# Designing a nanobody against an antirestriction protein

The target was an antirestriction protein from Gammaproteobacteria: MSTAQTLPEFFTRVPKLQRAQTMHQYWGDRCVNLEMFVFSFMNTFNDAYNGGYWDLNITPNDALYISLSTDEPVRLVSPLNYADETMSTDAAGLVLTIYASSYGMNKFPEDAQILETYDKLMEVVGDHPEASKIYRLLD

The starting nanobody, numbered sequentially along its chain: DVQLVESGGGVVQPGGSLRLSCVASGYSVSRLVMGWYRQAPGKEREKVAHILPYDFVLYADSAKGRFTISRDESKNTVYLQMNSLRPEDTAAYYCRAYNLKTRKDYWGQGTLVTVSS

Predicted complex (target, then binder):
């Protein structure tokens, strides 16, 4: 029997039965667009990516990001700033969702919900255990 | 290998506009990460704008609202439309292509933009 409590995780995992409702609640009418943007950034940053299931995660400040459902480390290589980092899938998902939200703000500039998502995700990066790697990929 | 030829730089007054062009050969611009960078005298080269293979565009804060990056596949060319130019935009502007498969960078020769009265 374990006697240790793990520290609270950076995120709360959304149950599978609540996925569609949660994605629409947090990302709004553009939720399908944002999801596709995340996948497109994954294709750009990871040359080994071949699809897969993505988990939904809620940050402590109530924002949604998604991450590839895997226990394997994820390597992201940014063509934008040459960062090359291997990280947890959770950290990678945060990076990719931030890039997707940033692009979403450019694509849909009047959508306040996308801006709110971007701002909230950026606000909590510093609390993530892998913050240094995340910041290098975002720079 | 990819070769990049820039043009469109020049001298303009504050508030003016310029359009930079970058003609690529050796590979399709639609398959590359294309970008514009600039370097002012005595400063480090900085990102200005990128256009990714799926037409995702990203701008540096200094460029948002004033500059537009675009791509014309039929001419294998990438543009930077610069409006509302300011003296601090004075720099050499460089076109960059990045091949995601080979992870190689390619740079143009640069074109000088001078914004002064």
């Amino acid at each position: 029997m374990s006697t240790a409590q793990t520290l609270p995780e950076f995120f709360t995992r959304v149950p599978k039965l609540q996925r569609a409702q949660t994605m629409h609640q947090y990302w709004g009418d553009r939720c399908v667009n944002l999801e596709m943007f995340v996948f497109s950034f994954m294709n750009t940053f990871n040359d080994a990516y071949n699809g897969g299931y993505w988990d939904l995660n809620i940050t402590p400040n109530d924002a949604l990001y998604i991450s590839l459902s895997t226990d394997e480390p994820v390597r992201l290589v940014s063509p934008l700033n040459y960062a090359d980092e291997t990280m947890s899938t959770d950290a990678a998902g945060l990076v990719l969702t931030i890039y997707a939200s940033s692009y979403g703000m450019n694509k849909f500039p009047e959508d306040a919900q996308i801006l709110e998502t971007y701002d909230k995700l950026m606000e909590v990066v510093g609390d993530h255990p892998e913050a240094s790697k995340i910041y290098r990929l975002l720079d | 290998d990819v070769q990049l030829v820039e043009s469109g730089g020049g001298v303009v007054q504050p508030g003016g506009s310029l359009r930079l062009s970058c003609v690529a050969s050796g590979y399709s611009v639609s398959r590359l990460v294309m970008g514009w960078y600039r370097q002012a005298p005595g400063k480090e080269r900085e990102k200005v704008a990128h256009i990714l293979p799926y037409d995702f565009v990203l701008y540096a804060d200094s460029a948002k609202g004033r500059f537009t990056i675009s791509r014309d596949e039929s001419k294998n060319t990438v543009y930077l439309q610069m409006n509302s130019l300011r003296p601090e935009d004075t720099a050499a502007y460089y076109c960059r292509a990045y091949n995601l498969k080979t992870r190689k960078d390619y740079w143009g020769q640069g074109t000088l933009v001078t914004v002064s009265s």

All structures and changes in binding described here were predicted by computation, and none was measured.

## CDR2 and the target's aromatic patch

The first candidate carried F56I in CDR2, where the binder's phenylalanine lay against target F37, S40, F41 and Y103. The replacement was expected to enhance affinity, and this design became the parent, the running best on which further candidates were built. Isoleucine touched the same residues, so a smaller, branched hydrocarbon may simply fit this largely aromatic patch more comfortably. Elsewhere, binder K47 took over from binder Y37 in hydrogen bonding to the backbone of target L80, and binder L100 lost contact with target P79.

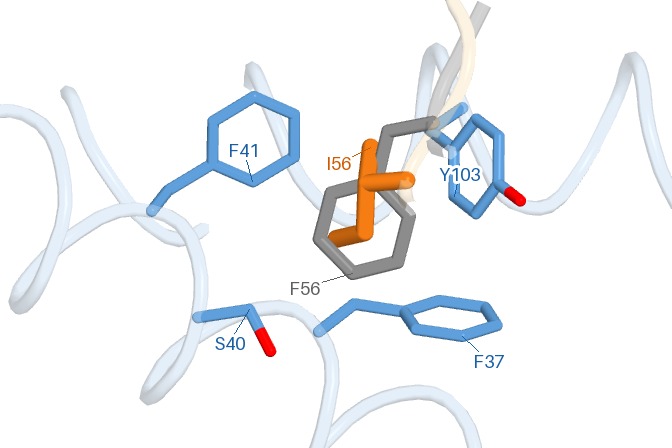
F56I beside target F37, S40, F41 and Y103, with the old side chain in gray, the new one in orange and target residues in blue. Each close-up shows one of several predicted models, with close polar atoms joined by dashes; some don't hold up in repeat predictions, and the text doesn't count them.

## CDR3 along the target's strand and loops

R96W changed a CDR3 arginine that hydrogen bonded to the backbone of target P79 and to target Y82, while also resting against that tyrosine. Expected affinity fell, and the parent was kept. Tryptophan touched P79 and still hydrogen bonded to Y82, but lost the backbone bond and the tyrosine packing. Its rigid ring probably could not reproduce arginine's reach.

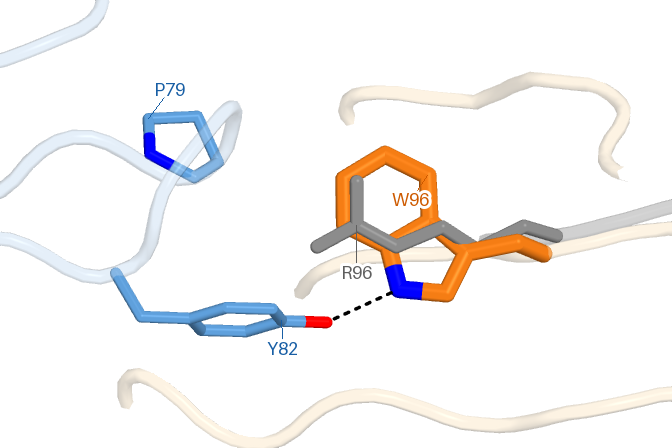
R96W with target P79 and Y82.

Nearby, Y98S replaced a binder tyrosine that sat against target P79. This candidate was expected to reduce affinity and was set aside. The serine could not be placed reliably, so its contacts are unknown. Aromatic rings often pair well with proline, and a small polar side chain would plausibly leave that surface uncovered.

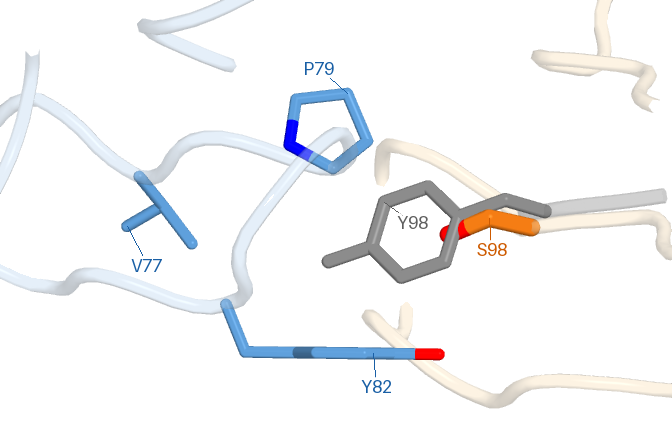
Y98S with target V77, P79 and Y82.

R103H addressed a CDR3 position with mixed surroundings. The binder's arginine formed a salt bridge with target D47 and touched target V77, but also lay close to the positive charge of target R75. An expected gain in affinity made this the new parent. Histidine kept only the V77 contact. Because it is mostly uncharged, it may have relieved enough repulsion from R75 to outweigh the lost salt bridge.

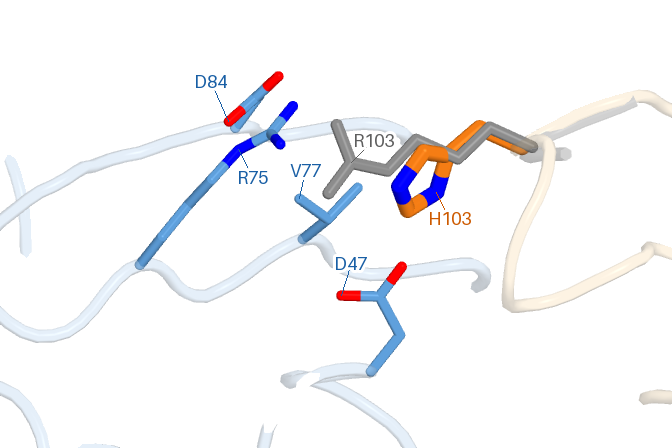
R103H among target D47, R75, V77 and D84.

Next came L100T, at a CDR3 leucine in contact with target T44. It was expected to enhance affinity and was carried forward. Threonine still touched T44, and the new contacts appeared elsewhere: binder Y54 met target S40, while binder K101 settled against target D47 and hydrogen bonded to its backbone. The smaller residue may have let the loops sit closer to the target.

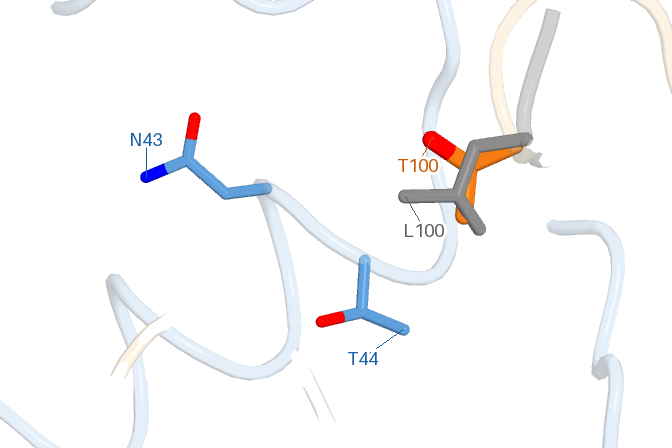
L100T beside target N43 and T44.

R96K returned to the binder arginine that hydrogen bonded to target P79 and Y82 and lay against the tyrosine. Although it preserved the charge, the replacement was expected to reduce affinity sharply and was dropped. Lysine kept both hydrogen bonds but lost the packing on Y82, and binder K101 no longer packed against target D47. Together with the tryptophan result, this suggests that arginine's flat guanidinium group offers a fit against the tyrosine that hydrogen bonds alone cannot replace.

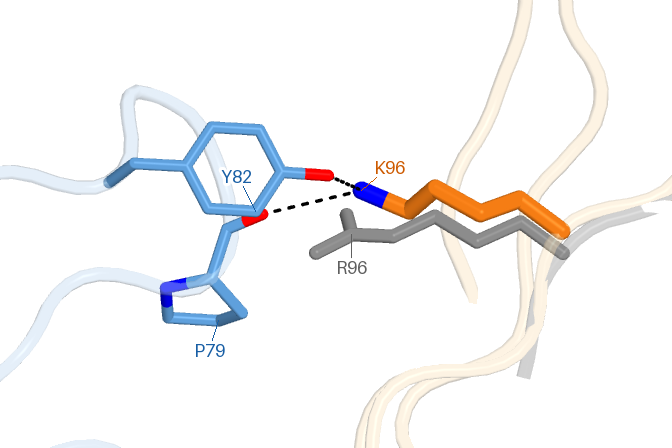
R96K with target P79 and Y82.

## Across CDR2 and CDR3

One candidate combined Y54G/V57T/T100I/H103R. In CDR2, Y54 touched target S40 and N43, and V57 grazed target Y103. In CDR3, T100 touched target T44, while H103 by now lay against target D47 and V77 and hydrogen bonded to the aspartate.

Expected affinity was about the same, so the parent stayed. Glycine made no lasting contact, T57 remained marginal, and I100 reached target D47 as well as T44. Arginine regained both its salt bridge and its proximity to target R75. Gains and losses may have cancelled, but their separate effects cannot be read from the combination.

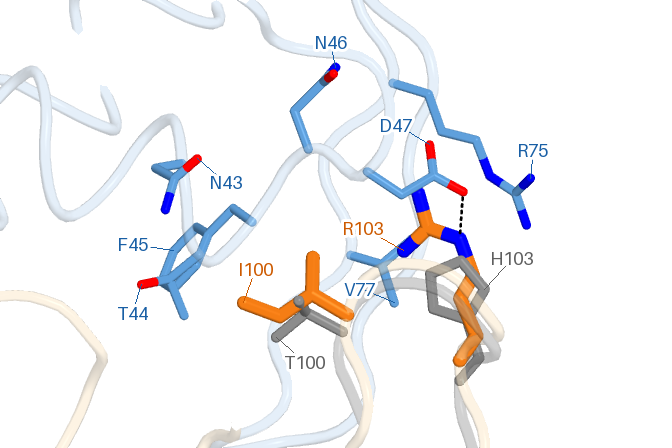
H103R and T100I near target N43, T44, F45, N46, D47, R75 and V77.

D105E lengthened a CDR3 aspartate that touched and hydrogen bonded to target Y82. It was expected to leave affinity essentially unchanged and was not adopted. Glutamate made the same contacts, suggesting that either acid can reach the tyrosine.

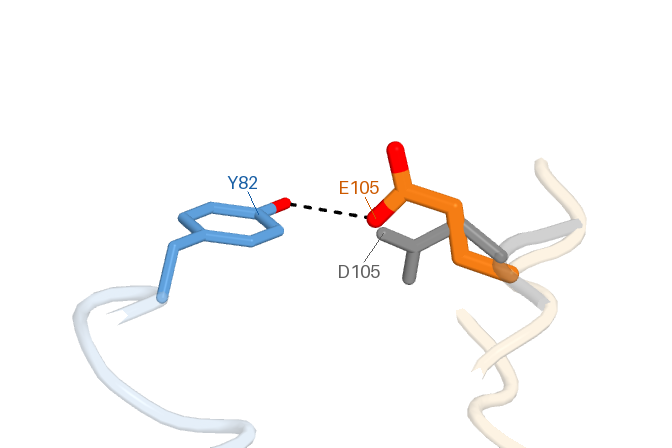
D105E beside target Y82.

P53L/I56L/R96V/H103K again altered both loops. Binder P53 only brushed target T44, and I56 lay against target S40, F41 and Y103. Binder R96 held target P79 and Y82, and H103 met target D47 and V77.

The combination was expected to reduce affinity greatly and went no further. L53 packed against T44, L56 kept the isoleucine's contacts, and K103 formed a salt bridge with D47 while sitting near the like charge of target R75. V96 lost the hydrogen bonds and scarcely reached Y82, and binder T100 and K101 lost their contacts too. The earlier results make the missing arginine a likely contributor, though this candidate did not isolate it.

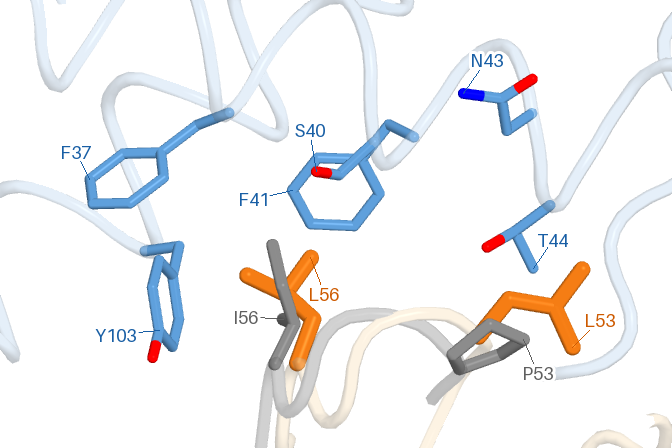
I56L and P53L with target F37, S40, F41, N43, T44 and Y103.

## Around target T44, D47 and Y82

K101T replaced the CDR3 lysine that rested on target D47 and hydrogen bonded to its backbone. No real change in affinity was expected, and the parent was retained. Threonine also touched and hydrogen bonded to D47. Binder T100 gained a hydrogen bond to that aspartate as binder H103 lost hold of it, so the loop seems able to trade polar partners here at little cost.

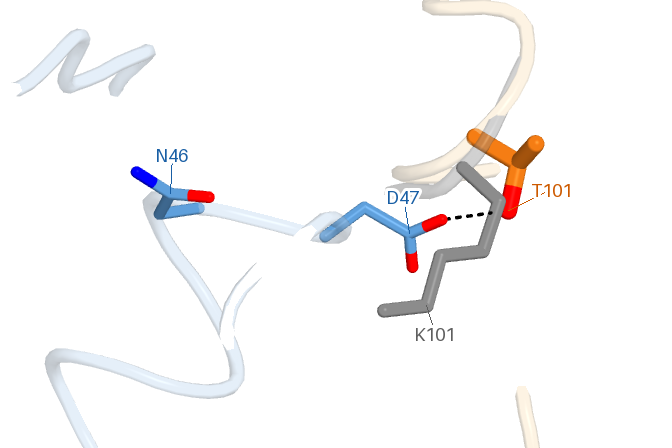
K101T beside target N46 and D47.

P53L was then tried alone, at the CDR2 proline that just brushed target T44. It was expected to enhance affinity and became the parent. Leucine packed against T44 and formed a hydrogen bond to it through the binder's backbone. Unlike proline, leucine has a backbone NH and allows more freedom in the loop, either of which could have helped. Binder I56 also regained contact with target F37, although binder H103 lost target D47. A replacement from an unfavorable combination had proved useful in isolation.

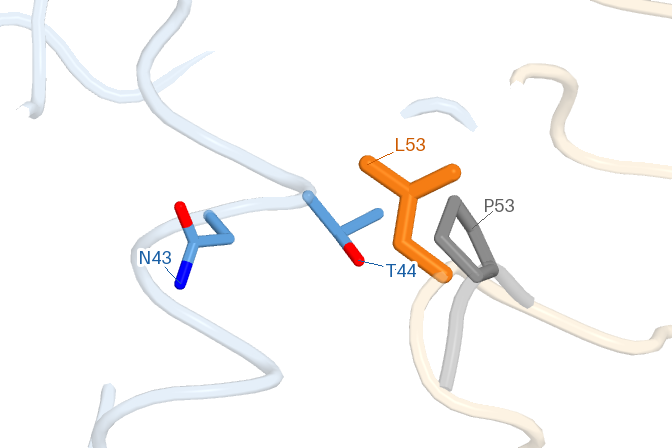
P53L beside target N43 and T44.

D105E was tested again on this parent, whose aspartate still touched and hydrogen bonded to target Y82. Once more, expected affinity hardly moved, and the replacement was left out. Glutamate preserved the tyrosine contacts, and binder H103 recovered a hydrogen bond to target D47 with no evident benefit.

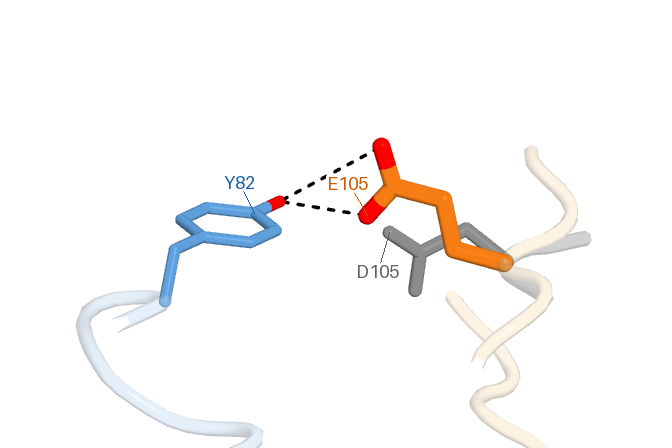
D105E with target Y82.

## The CDR2 loop and its neighbors

V33I/L53T/D55Y/I56F paired a CDR1 replacement with several in CDR2. Binder V33 lay against target P79, L53 touched and hydrogen bonded to target T44, D55 grazed target Y103, and I56 occupied the aromatic patch. A large loss of affinity was expected, and the parent stood. None of the new residues could be positioned with confidence, so contacts cannot explain the result. Adjacent aromatic rings might have crowded CDR2, but no single replacement can be blamed.

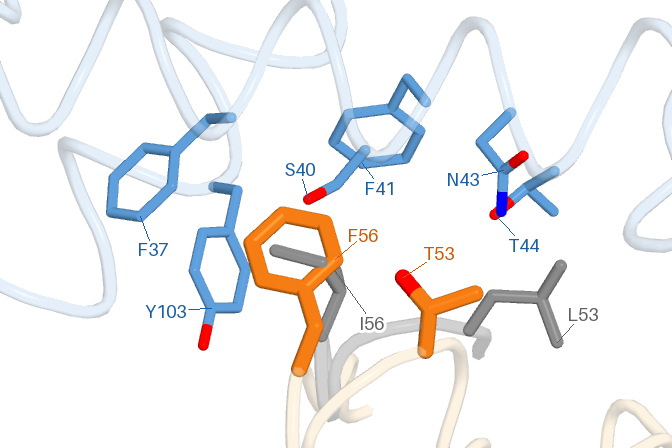
I56F and L53T with target F37, S40, F41, N43, T44 and Y103.

D55I put a hydrocarbon in place of the binder aspartate that hardly reached target Y103. The candidate was expected to bind about as well as the parent and was not kept. Isoleucine touched target M36 and F37, the backbone of binder V57 hydrogen bonded to target Y103, and binder H103 re-engaged target D47. Why these added contacts brought no clear gain is not apparent.

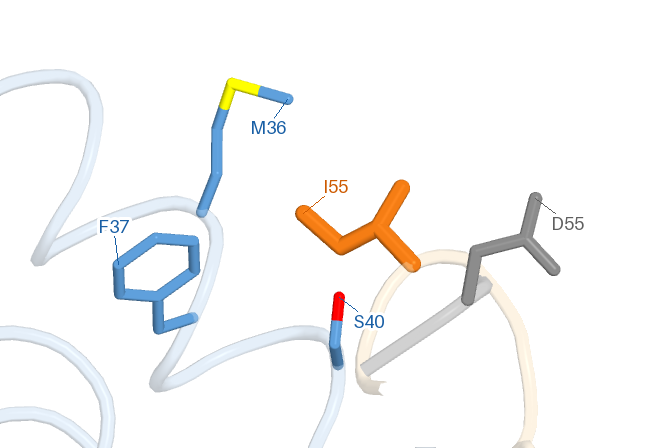
D55I near target M36, F37 and S40.

R31K/Y54E/Y98W/D105E spanned all three CDRs. Binder R31 had no persistent target contact, Y54 touched target S40 and N43, Y98 sat against target P79, and D105 touched and hydrogen bonded to target Y82. Together the replacements were expected to enhance affinity, and all passed into the new parent.

K31 made no lasting contact, and E105 behaved like the aspartate. E54 kept the tyrosine's contacts and added hydrogen bonds to S40 and N43, polar partners well suited to a carboxylate. The larger ring of W98 spread across target V77, P79 and Y82. Since D105E had been neutral alone, positions 54 and 98 are the likelier sources of the gain, though neither replacement was tested separately.

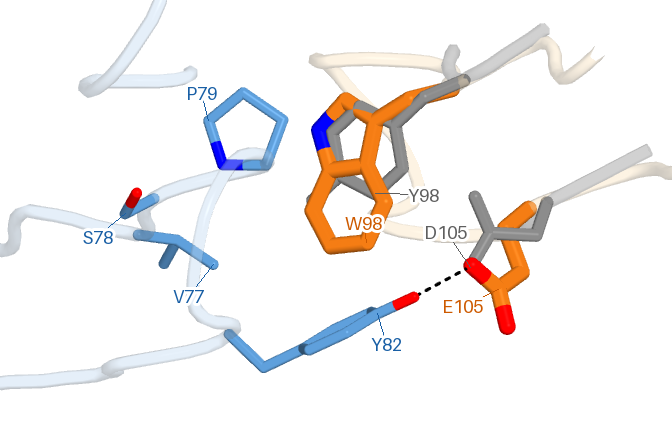
Y98W and D105E with target V77, S78, P79 and Y82.

L52D introduced a charge where a CDR2 leucine nestled against target F41 and T44. This was expected to reduce affinity severely, and the parent was kept. No dependable placement emerged for the aspartate. A likely explanation is that it removed hydrophobic packing and would have to shed water to sit beside a phenylalanine ring.

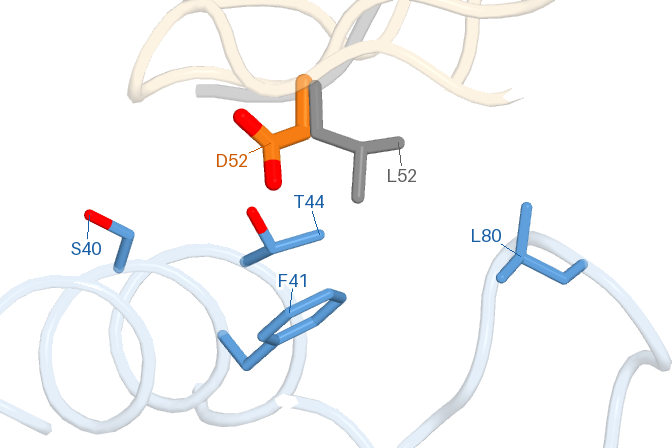
L52D, laid onto the earlier design's pose, with target S40, F41, T44 and L80.

L53M changed the neighboring binder leucine, which touched target N43 and T44 and hydrogen bonded to T44 through its backbone. Affinity was expected to stay about level, so leucine remained. Methionine kept all these contacts, consistent with a site that accepts either flexible hydrocarbon-rich side chain. Elsewhere, binder T100 gained a hydrogen bond to target D47, and binder K47 stopped packing against target L80.

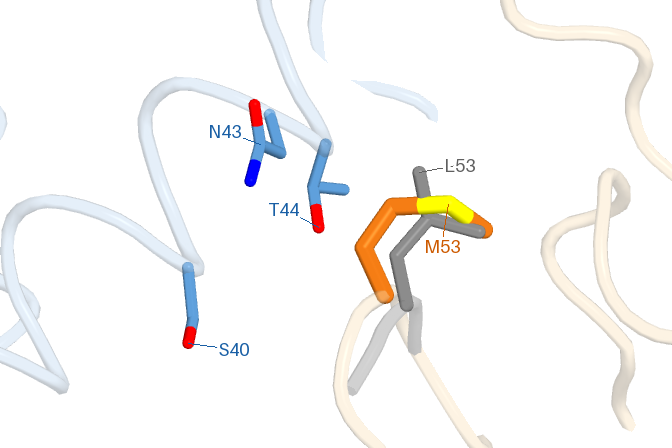
L53M beside target S40, N43 and T44.

## What this target wants from a binder

The best design carried R31K/P53L/Y54E/F56I/Y98W/L100T/R103H/D105E. It had a confidently modelled interface and was expected to bind far better than the starting nanobody.

Its sequence was: DVQLVESGGGVVQPGGSLRLSCVASGYSVSKLVMGWYRQAPGKEREKVAHILLEDIVLYADSAKGRFTISRDESKNTVYLQMNSLRPEDTAAYYCRAWNTKTHKEYWGQGTLVTVSS

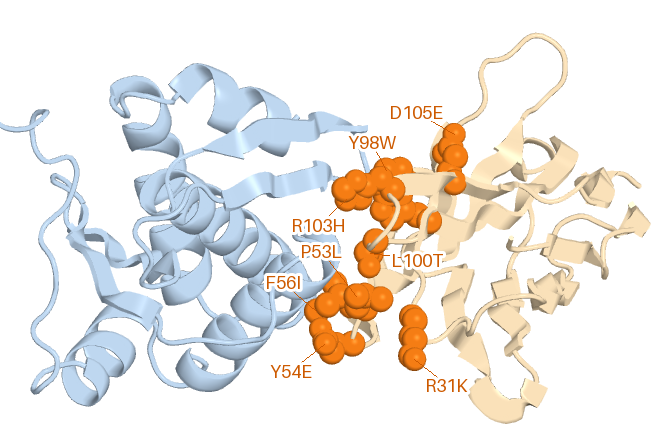
The whole final complex, with the target in pale blue, the binder in pale orange and side chains that differ from the start as orange spheres.

On the target's helical face, the predictions favored aliphatic CDR2 residues: leucine at 52 against F41 and T44, leucine or methionine at 53 against N43 and T44, and isoleucine at 56 in the aromatic patch. Binder E54 supplied hydrogen bonds to target S40 and N43, although its individual benefit remained uncertain.

Around target V77, P79 and Y82, they favored arginine at binder position 96, a large aromatic at 98 and either acid at 105. Threonine was preferred to leucine at 100, and histidine to arginine at 103 near target R75. Binder V33 on target P79, and binder K47, H50 and L58 on target L80, completed the interface but were never varied alone.

The predictions argued against replacing binder R96, even with lysine, against shrinking position 98 to serine, and against placing an acid at 52. Extra contacts at binder position 55 or with target D47 did not reliably raise expected affinity.